# Fitting a helical minibinder to a DUF1311 protein

How can a small protein cover greasy side chains while also satisfying the charged and polar groups around them? That is the problem posed by this site on a DUF1311 domain-containing protein from Geobacteraceae, where helices and loops mix leucine, methionine and valine with acids, lysines and exposed backbone.

Target sequence: MRGLTITVCLLTILLTATSSHSALKITETDRIDDAYSACLDKSKGVTANMNNCSGDAISKMDKRMNQVYKALMEKLPKPKQELLKNTQRKWLAWRTTEQDLSYALDPNEGGTLQSVSAGGFAYEMLKRRVQELERYLNELEL

Starting binder, 66 residues: MSKLEEIKEIKKELGVLIEMNDKVRAIMAKNGGKGPMTKEEVEALQEKIIKLYMKLKRLQKEVAQQ

Here is the predicted structure of the unmutated complex.
Amino acid sequence: MRGLTITVCLLTILLTATSSHSALKITETDRIDDAYSACLDKSKGVTANMNNCSGDAISKMDKRMNQVYKALMEKLPKPKQELLKNTQRKWLAWRTTEQDLSYALDPNEGGTLQSVSAGGFAYEMLKRRVQELERYLNELEL
Amino acid sequence: MSKLEEIKEIKKELGVLIEMNDKVRAIMAKNGGKGPMTKEEVEALQEKIIKLYMKLKRLQKEVAQQ
């Protein structure tokens, strides 16, 4: 996405990365993450607003995960499609149990912060998985 | 202070501040905008909550990456 960044990398000290392998790229995932942070900034620290921010971000990141998964499936031959399908199914099951464990271990059990923290945790787990799938897709598109 | 100890302290403080903010806003809604804190004090409370929550998220991410 940042083709201009690559060009400038050869000419100025302002460049922070010199190659596509190490370069940071703006992606839809980054846009969702930025929107989540902006939502939290506007929340005024109100629990209901913060939970709404997390819910919206999770919904958008879930849609992004499905987009990346579909793109991977379209590029993979059938045996590798089955590998991806199986690992994604196991990840979804693991996510559910990990969320339950994290919620149960929260020292703020029974308080309003527990729900806010759970939303943030769920979002970060989902974002990490999306980024993993995006790395697979990027490697296939090289 | 370790990152885990810092996370614990931040969670403790955030729990108090979030509940205070929710209560103050509820009082002001019932009283036509009047409550136990000035507008400036409410804004400072809200800014502190957001700052601490963003710090908490950053620390939790760092611990998860270790």

Every structure and effect here comes from a computational model and remains unverified by experiment. Mutations are always in the binder, which meets the target with two helices. Each design is compared with the working design, the best up to that point.

## Q46→I

What does Q46→I do in helix 2?

Prediction: The design is inferior by the score. Binder Q46 rests against target K44, whereas the isoleucine version cannot be placed with confidence. A flexible, polar side chain may suit this charged loop better than a branched hydrocarbon. Q46 stays.

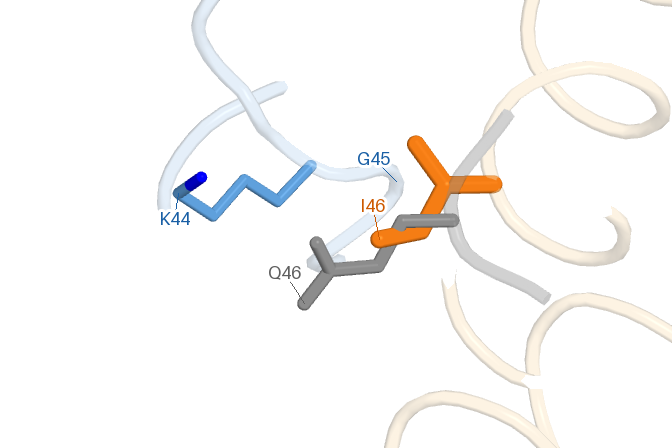
Q46→I near target K44 and G45, with the old side chain gray, the new one orange and target residues blue. Each close-up shows one of several predicted models, with close polar atoms joined by dashes; the text counts only contacts that most of the models share.

## K57→A + K61→E

Further along helix 2, how does K57→A + K61→E fare?

Prediction: The calculation disfavors it. Binder K57 lies against target L40 and forms a salt bridge with target E124, while binder K61 sits near the like-charged target K127. The variant has no reliable pose. Glutamate might relieve that repulsion, but alanine forfeits the bridge, and the two effects cannot be separated. Both lysines remain.

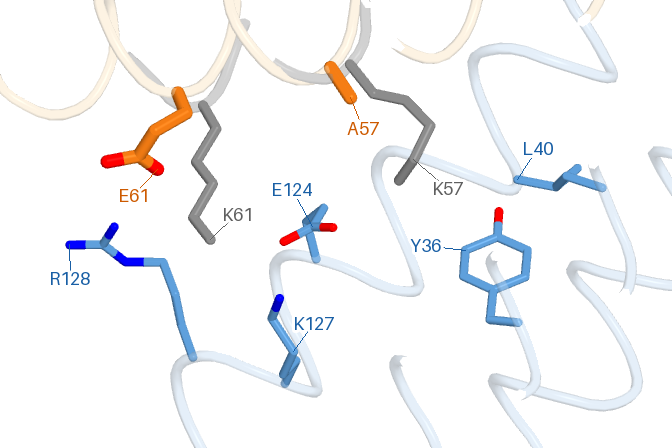
K57→A + K61→E laid onto the earlier pose, near target L40, E124 and K127.

## M54→Q

What if helix 2 becomes more polar through M54→Q?

Prediction: Predicted binding is essentially unchanged. Binder M54 touches target S37 and L40. Glutamine keeps the L40 contact and hydrogen-bonds to S37, but binder K57 loses its bridge to target E124. Gain and loss may cancel, and the mutation is not adopted.

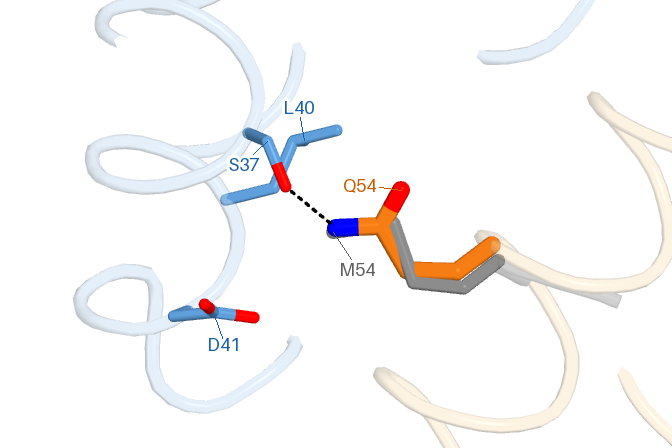
M54→Q beside target S37, L40 and D41.

## I18→L + N21→Y + Y53→K

How does the model treat I18→L + N21→Y + Y53→K, spanning both helices?

Prediction: This design is less likely to bind, by the model. Binder I18 only grazes the target, but N21 hydrogen-bonds to the backbone of target K44 and G45. Binder Y53 covers target L40, M50 and V116 and hydrogen-bonds to the V116 backbone. No dependable pose remains. Losing the amide or putting a charge on that greasy patch could be responsible; all three mutations are dropped.

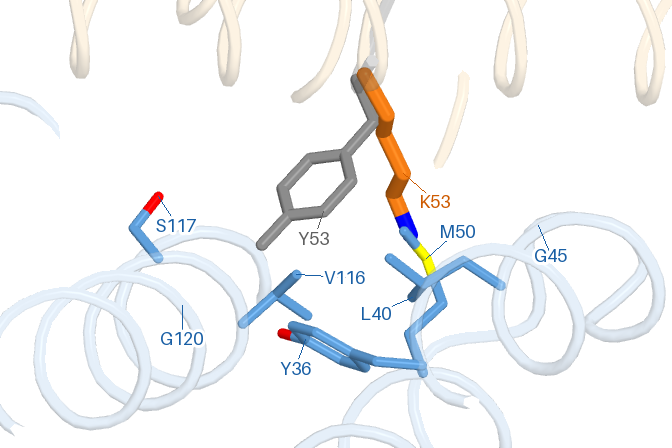
Y53→K laid onto the earlier pose, near target L40, M50 and V116.

## K57→R

Does it matter which base occupies position 57, as in K57→R?

Prediction: Predicted binding is improved. Arginine keeps lysine's contacts with target L40 and E124, adds a salt bridge to target D33, leans on Y36 and hydrogen-bonds to S37. Binder K61 also comes to rest against target E124. The broad, flat guanidinium group probably reaches partners that lysine's small tip cannot serve together. R57 joins the working design.

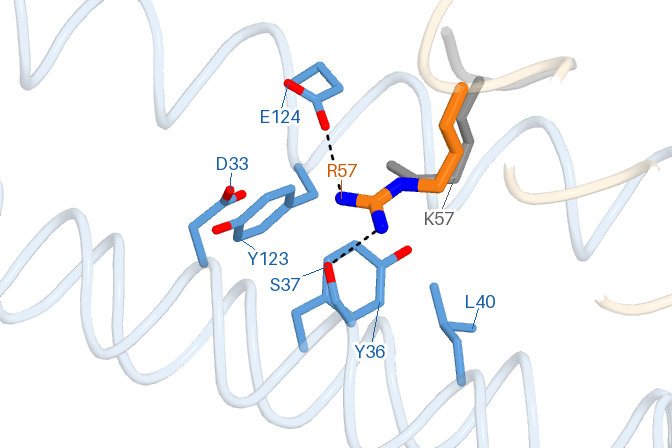
K57→R among target D33, Y36, S37, L40 and E124.

## L14→I

What follows from exchanging isomers in helix 1 with L14→I?

Prediction: The design is far inferior by the score. Binder L14 nestles against target L113; with isoleucine, the model cannot settle on a complex. Branching nearer the backbone may spoil the fit or the helix, despite similar greasiness. L14 is retained.

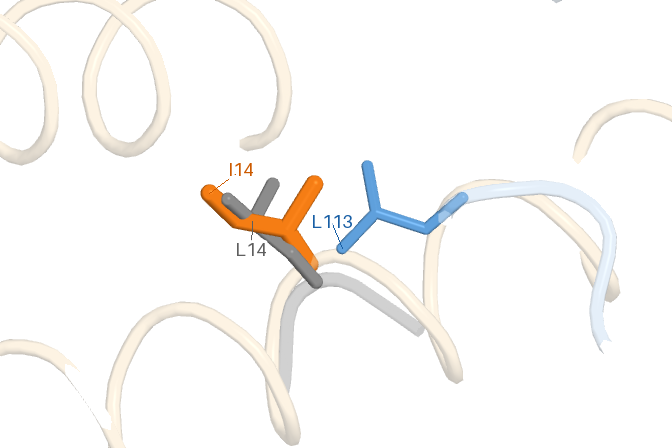
L14→I next to target L113.

## K11→E + L14→I + I50→K

And the combination K11→E + L14→I + I50→K?

Prediction: It is strongly disfavored by the calculation. In the starting complex, binder K11 touches target P107, L14 meets L113, and I50 lies over D41 and K44. The variant's placement is uncertain. Since L14→I alone carries a large penalty, we learn little about either charge change. None is kept.

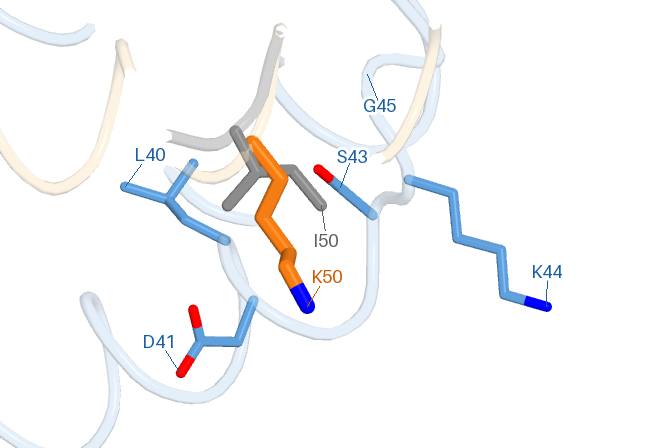
I50→K near target D41 and K44.

## M54→Q alongside R57

What does M54→Q do now that arginine occupies position 57?

Prediction: This time the calculation favors it. Methionine lies against target S37, L40 and D41. Glutamine preserves the L40 contact and hydrogen-bonds to D41 and to both the side chain and backbone of S37, while binder R57 gives up its own bond to S37. Unlike lysine earlier, R57 holds on to target E124, which may explain why the same mutation now helps. Q54 is carried forward.

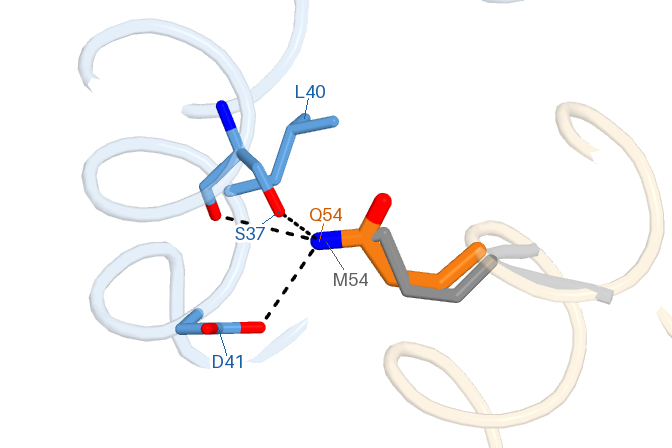
M54→Q with target S37, L40 and D41.

## Y53→D + R57→V + K61→A

How does helix 2 respond to Y53→D + R57→V + K61→A?

Prediction: Predicted binding is greatly reduced. Binder Y53 covers the hydrophobic patch, R57 bridges target D33 and E124, and K61 now also pairs with D33. The variant yields no trustworthy pose. It removes the ring and both positive charges while adding an acid, so several causes are plausible. The working design stands.

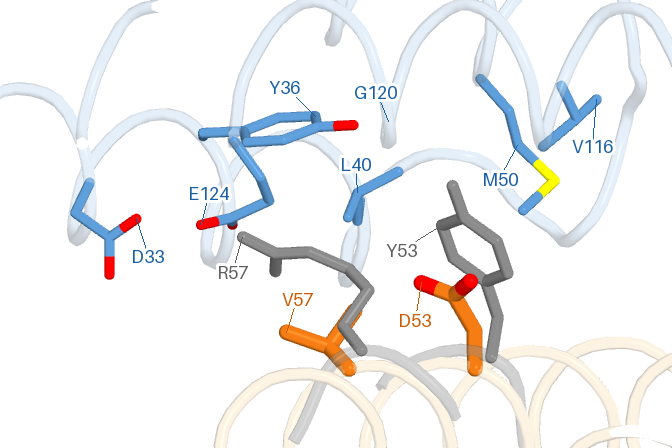
Y53→D + R57→V laid onto the earlier pose, near target D33, L40, M50, V116 and E124.

## D22→L + Y53→F

What comes of removing polar groups with D22→L + Y53→F?

Prediction: By the model, the design is much less likely to bind. Binder D22 hydrogen-bonds to target T47, and Y53 to the backbone of target V116. Neither replacement side chain can make such a bond, and the pose becomes uncertain. Keeping an aromatic ring is not enough here, though either mutation could be at fault. Both are discarded.

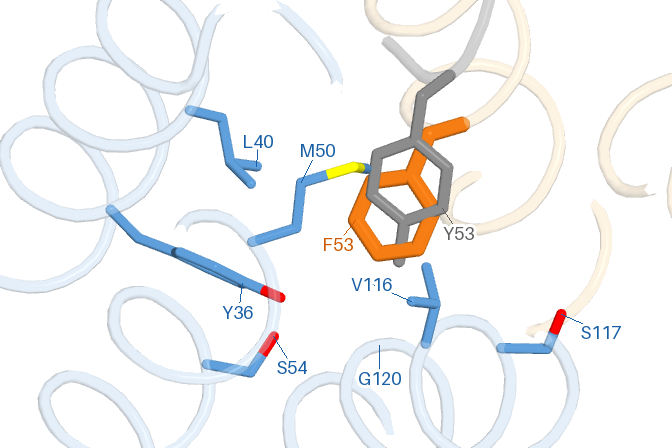
Y53→F near target L40, M50 and V116.

## R57→W + K61→N

What about neutral side chains in helix 2, through R57→W + K61→N?

Prediction: The calculation heavily disfavors the pair, and offers no convincing pose. Tryptophan could in principle lie against target Y36 and L40 as arginine does, but neither new residue can form salt bridges with target D33 or E124. This region appears to want positive charge, and both original residues stay.

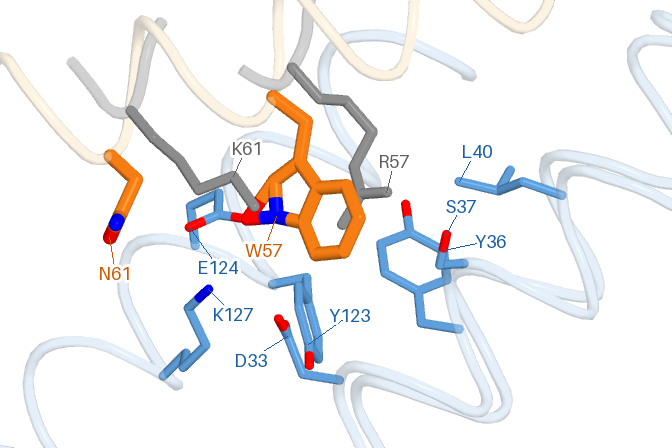
R57→W + K61→N near target D33, Y36, L40 and E124.

## K61→R

What is the effect of K61→R alone?

Prediction: It is far inferior by the score. Binder K61 pairs with target D33; arginine pairs with E124 instead and remains near K127. Binder Q54 loses a hydrogen bond to target S37 as R57 gains one, and binder K11 picks up target D106 and N108. These mixed changes do not explain so large a drop. K61 stays.

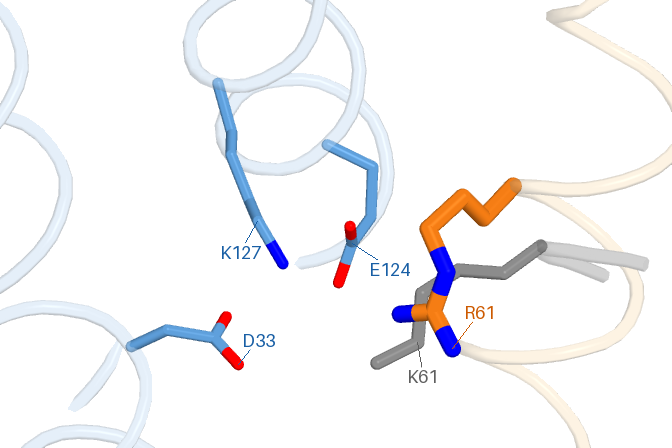
K61→R among target D33, E124 and K127.

## I18→M + K61→R

And with a helix 1 mutation added, in I18→M + K61→R?

Prediction: This design is superior to the working design by the score. Where isoleucine merely brushes the surface, binder M18 settles against target M50, L113 and V116. Binder R61 bridges both target D33 and E124, although R57 releases E124. Because K61→R alone fares badly, methionine appears to make the difference, perhaps by reaching further into the hydrophobic patch. It is never tried alone, and both mutations go forward.

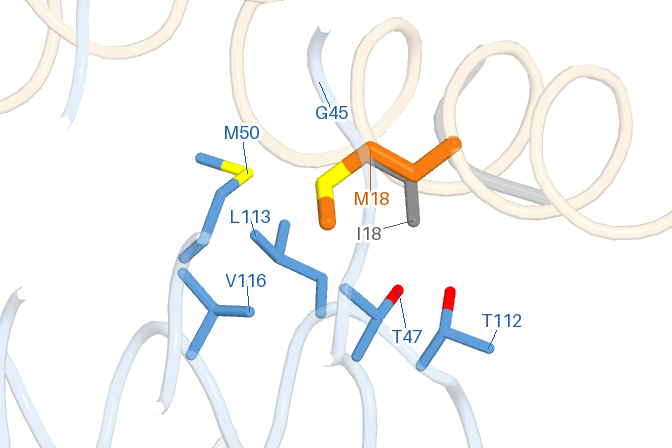
I18→M beside target M50, L113 and V116.

## E19→A + Q54→N + R57→I

Where do the shorter side chains of E19→A + Q54→N + R57→I lead?

Prediction: Predicted binding is sharply reduced. Binder position 19 hardly meets target T112 either way. N54 still bonds to target D41 but loses S37 and L40. I57 only skims target L40 and E124, without arginine's D33 bridge or Y36 contact. Lost reach and charge in helix 2 are the likely causes, and the set is rejected.

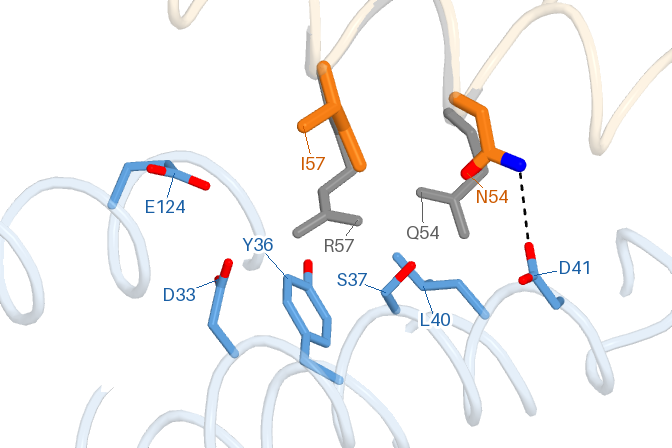
Q54→N + R57→I near target D33, Y36, S37, L40 and D41.

## D22→S

What happens in helix 1 with D22→S?

Prediction: The design is far less likely to bind, by the model. Binder D22 hydrogen-bonds to both the side chain and backbone of target T47, whereas serine makes no lasting contact. Binder R57 regains target E124, evidently without compensating. Polarity alone seems insufficient: aspartate's reach and carboxylate probably matter, so D22 remains.

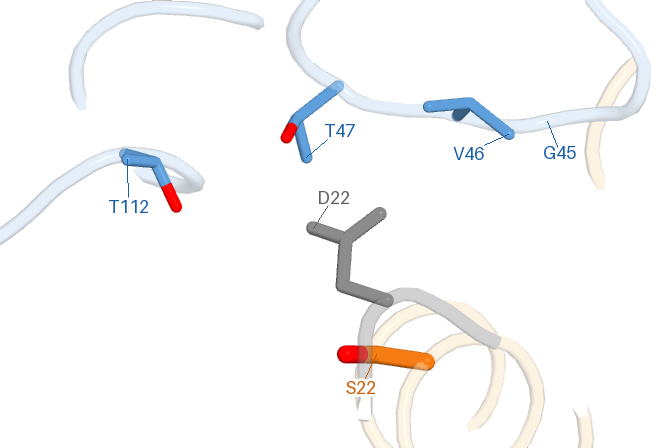
D22→S near target V46 and T47.

## M20→E

What does adding a charge to helix 1 with M20→E do?

Prediction: The calculation rates the two designs about equally. Neither methionine nor glutamate engages the target persistently, which presumably explains the tolerance. The working design keeps M20.

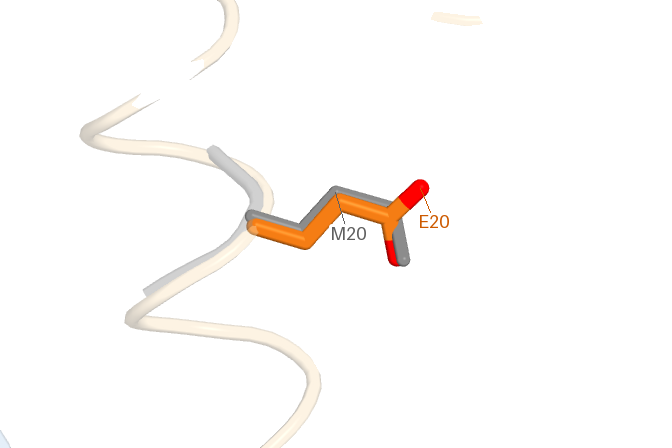
M20→E, with no target residue close enough to be drawn.

## E19→D + R25→L + I50→V

How does E19→D + R25→L + I50→V compare?

Prediction: Predicted binding is improved. Binder position 19 still only grazes target T112, and V50 keeps isoleucine's contacts with target D41 and K44. L25 has less contact with target V46 than arginine does, but removes a positive charge near target K44. Binder L14 also recovers its contact with target L113. Relieved repulsion is a plausible reason, though no mutation is isolated. All three are kept.

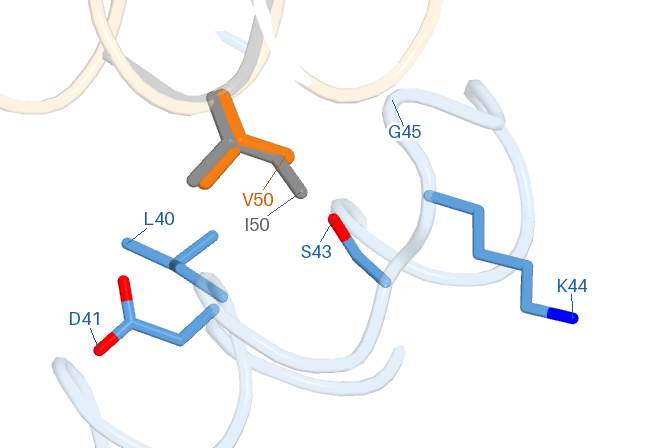
I50→V beside target D41 and K44.

## The resulting binder

That last design is the best overall, far superior to the start by the score and with a confidently modelled interface. It carries I18→M + E19→D + R25→L + I50→V + M54→Q + K57→R + K61→R.

Final sequence: MSKLEEIKEIKKELGVLMDMNDKVLAIMAKNGGKGPMTKEEVEALQEKIVKLYQKLRRLQREVAQQ

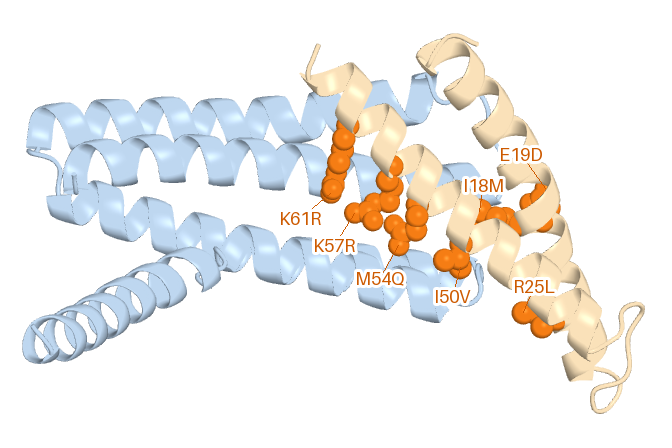
The whole final complex, with the target pale blue, the binder pale orange and side chains that differ from the start as orange spheres.

So what does this target want? On the hydrophobic patch of target L40, M50, L113 and V116, the predictions favor binder L14, a long, flexible M18, and Y53, which both covers the surface and bonds to the backbone. Along the target stretch from K44 to T47, they favor the carboxylate of binder D22 and retain the amides of N21 and Q46, with I49 and V50 providing nonpolar contact.

Toward the target's acids, the predictions favor long polar side chains: binder Q54 for target S37 and D41, and R57 for target D33 and the neighboring Y36. Binder R61 pairs with target D33 and E124, but is favored only in company with M18.

The predictions argue against isoleucine at binder positions 14 and 46, serine at 22, and combinations that replace Y53 or strip the charge from 57. More tentatively, they favor keeping positive charge at binder position 25 away from target K44.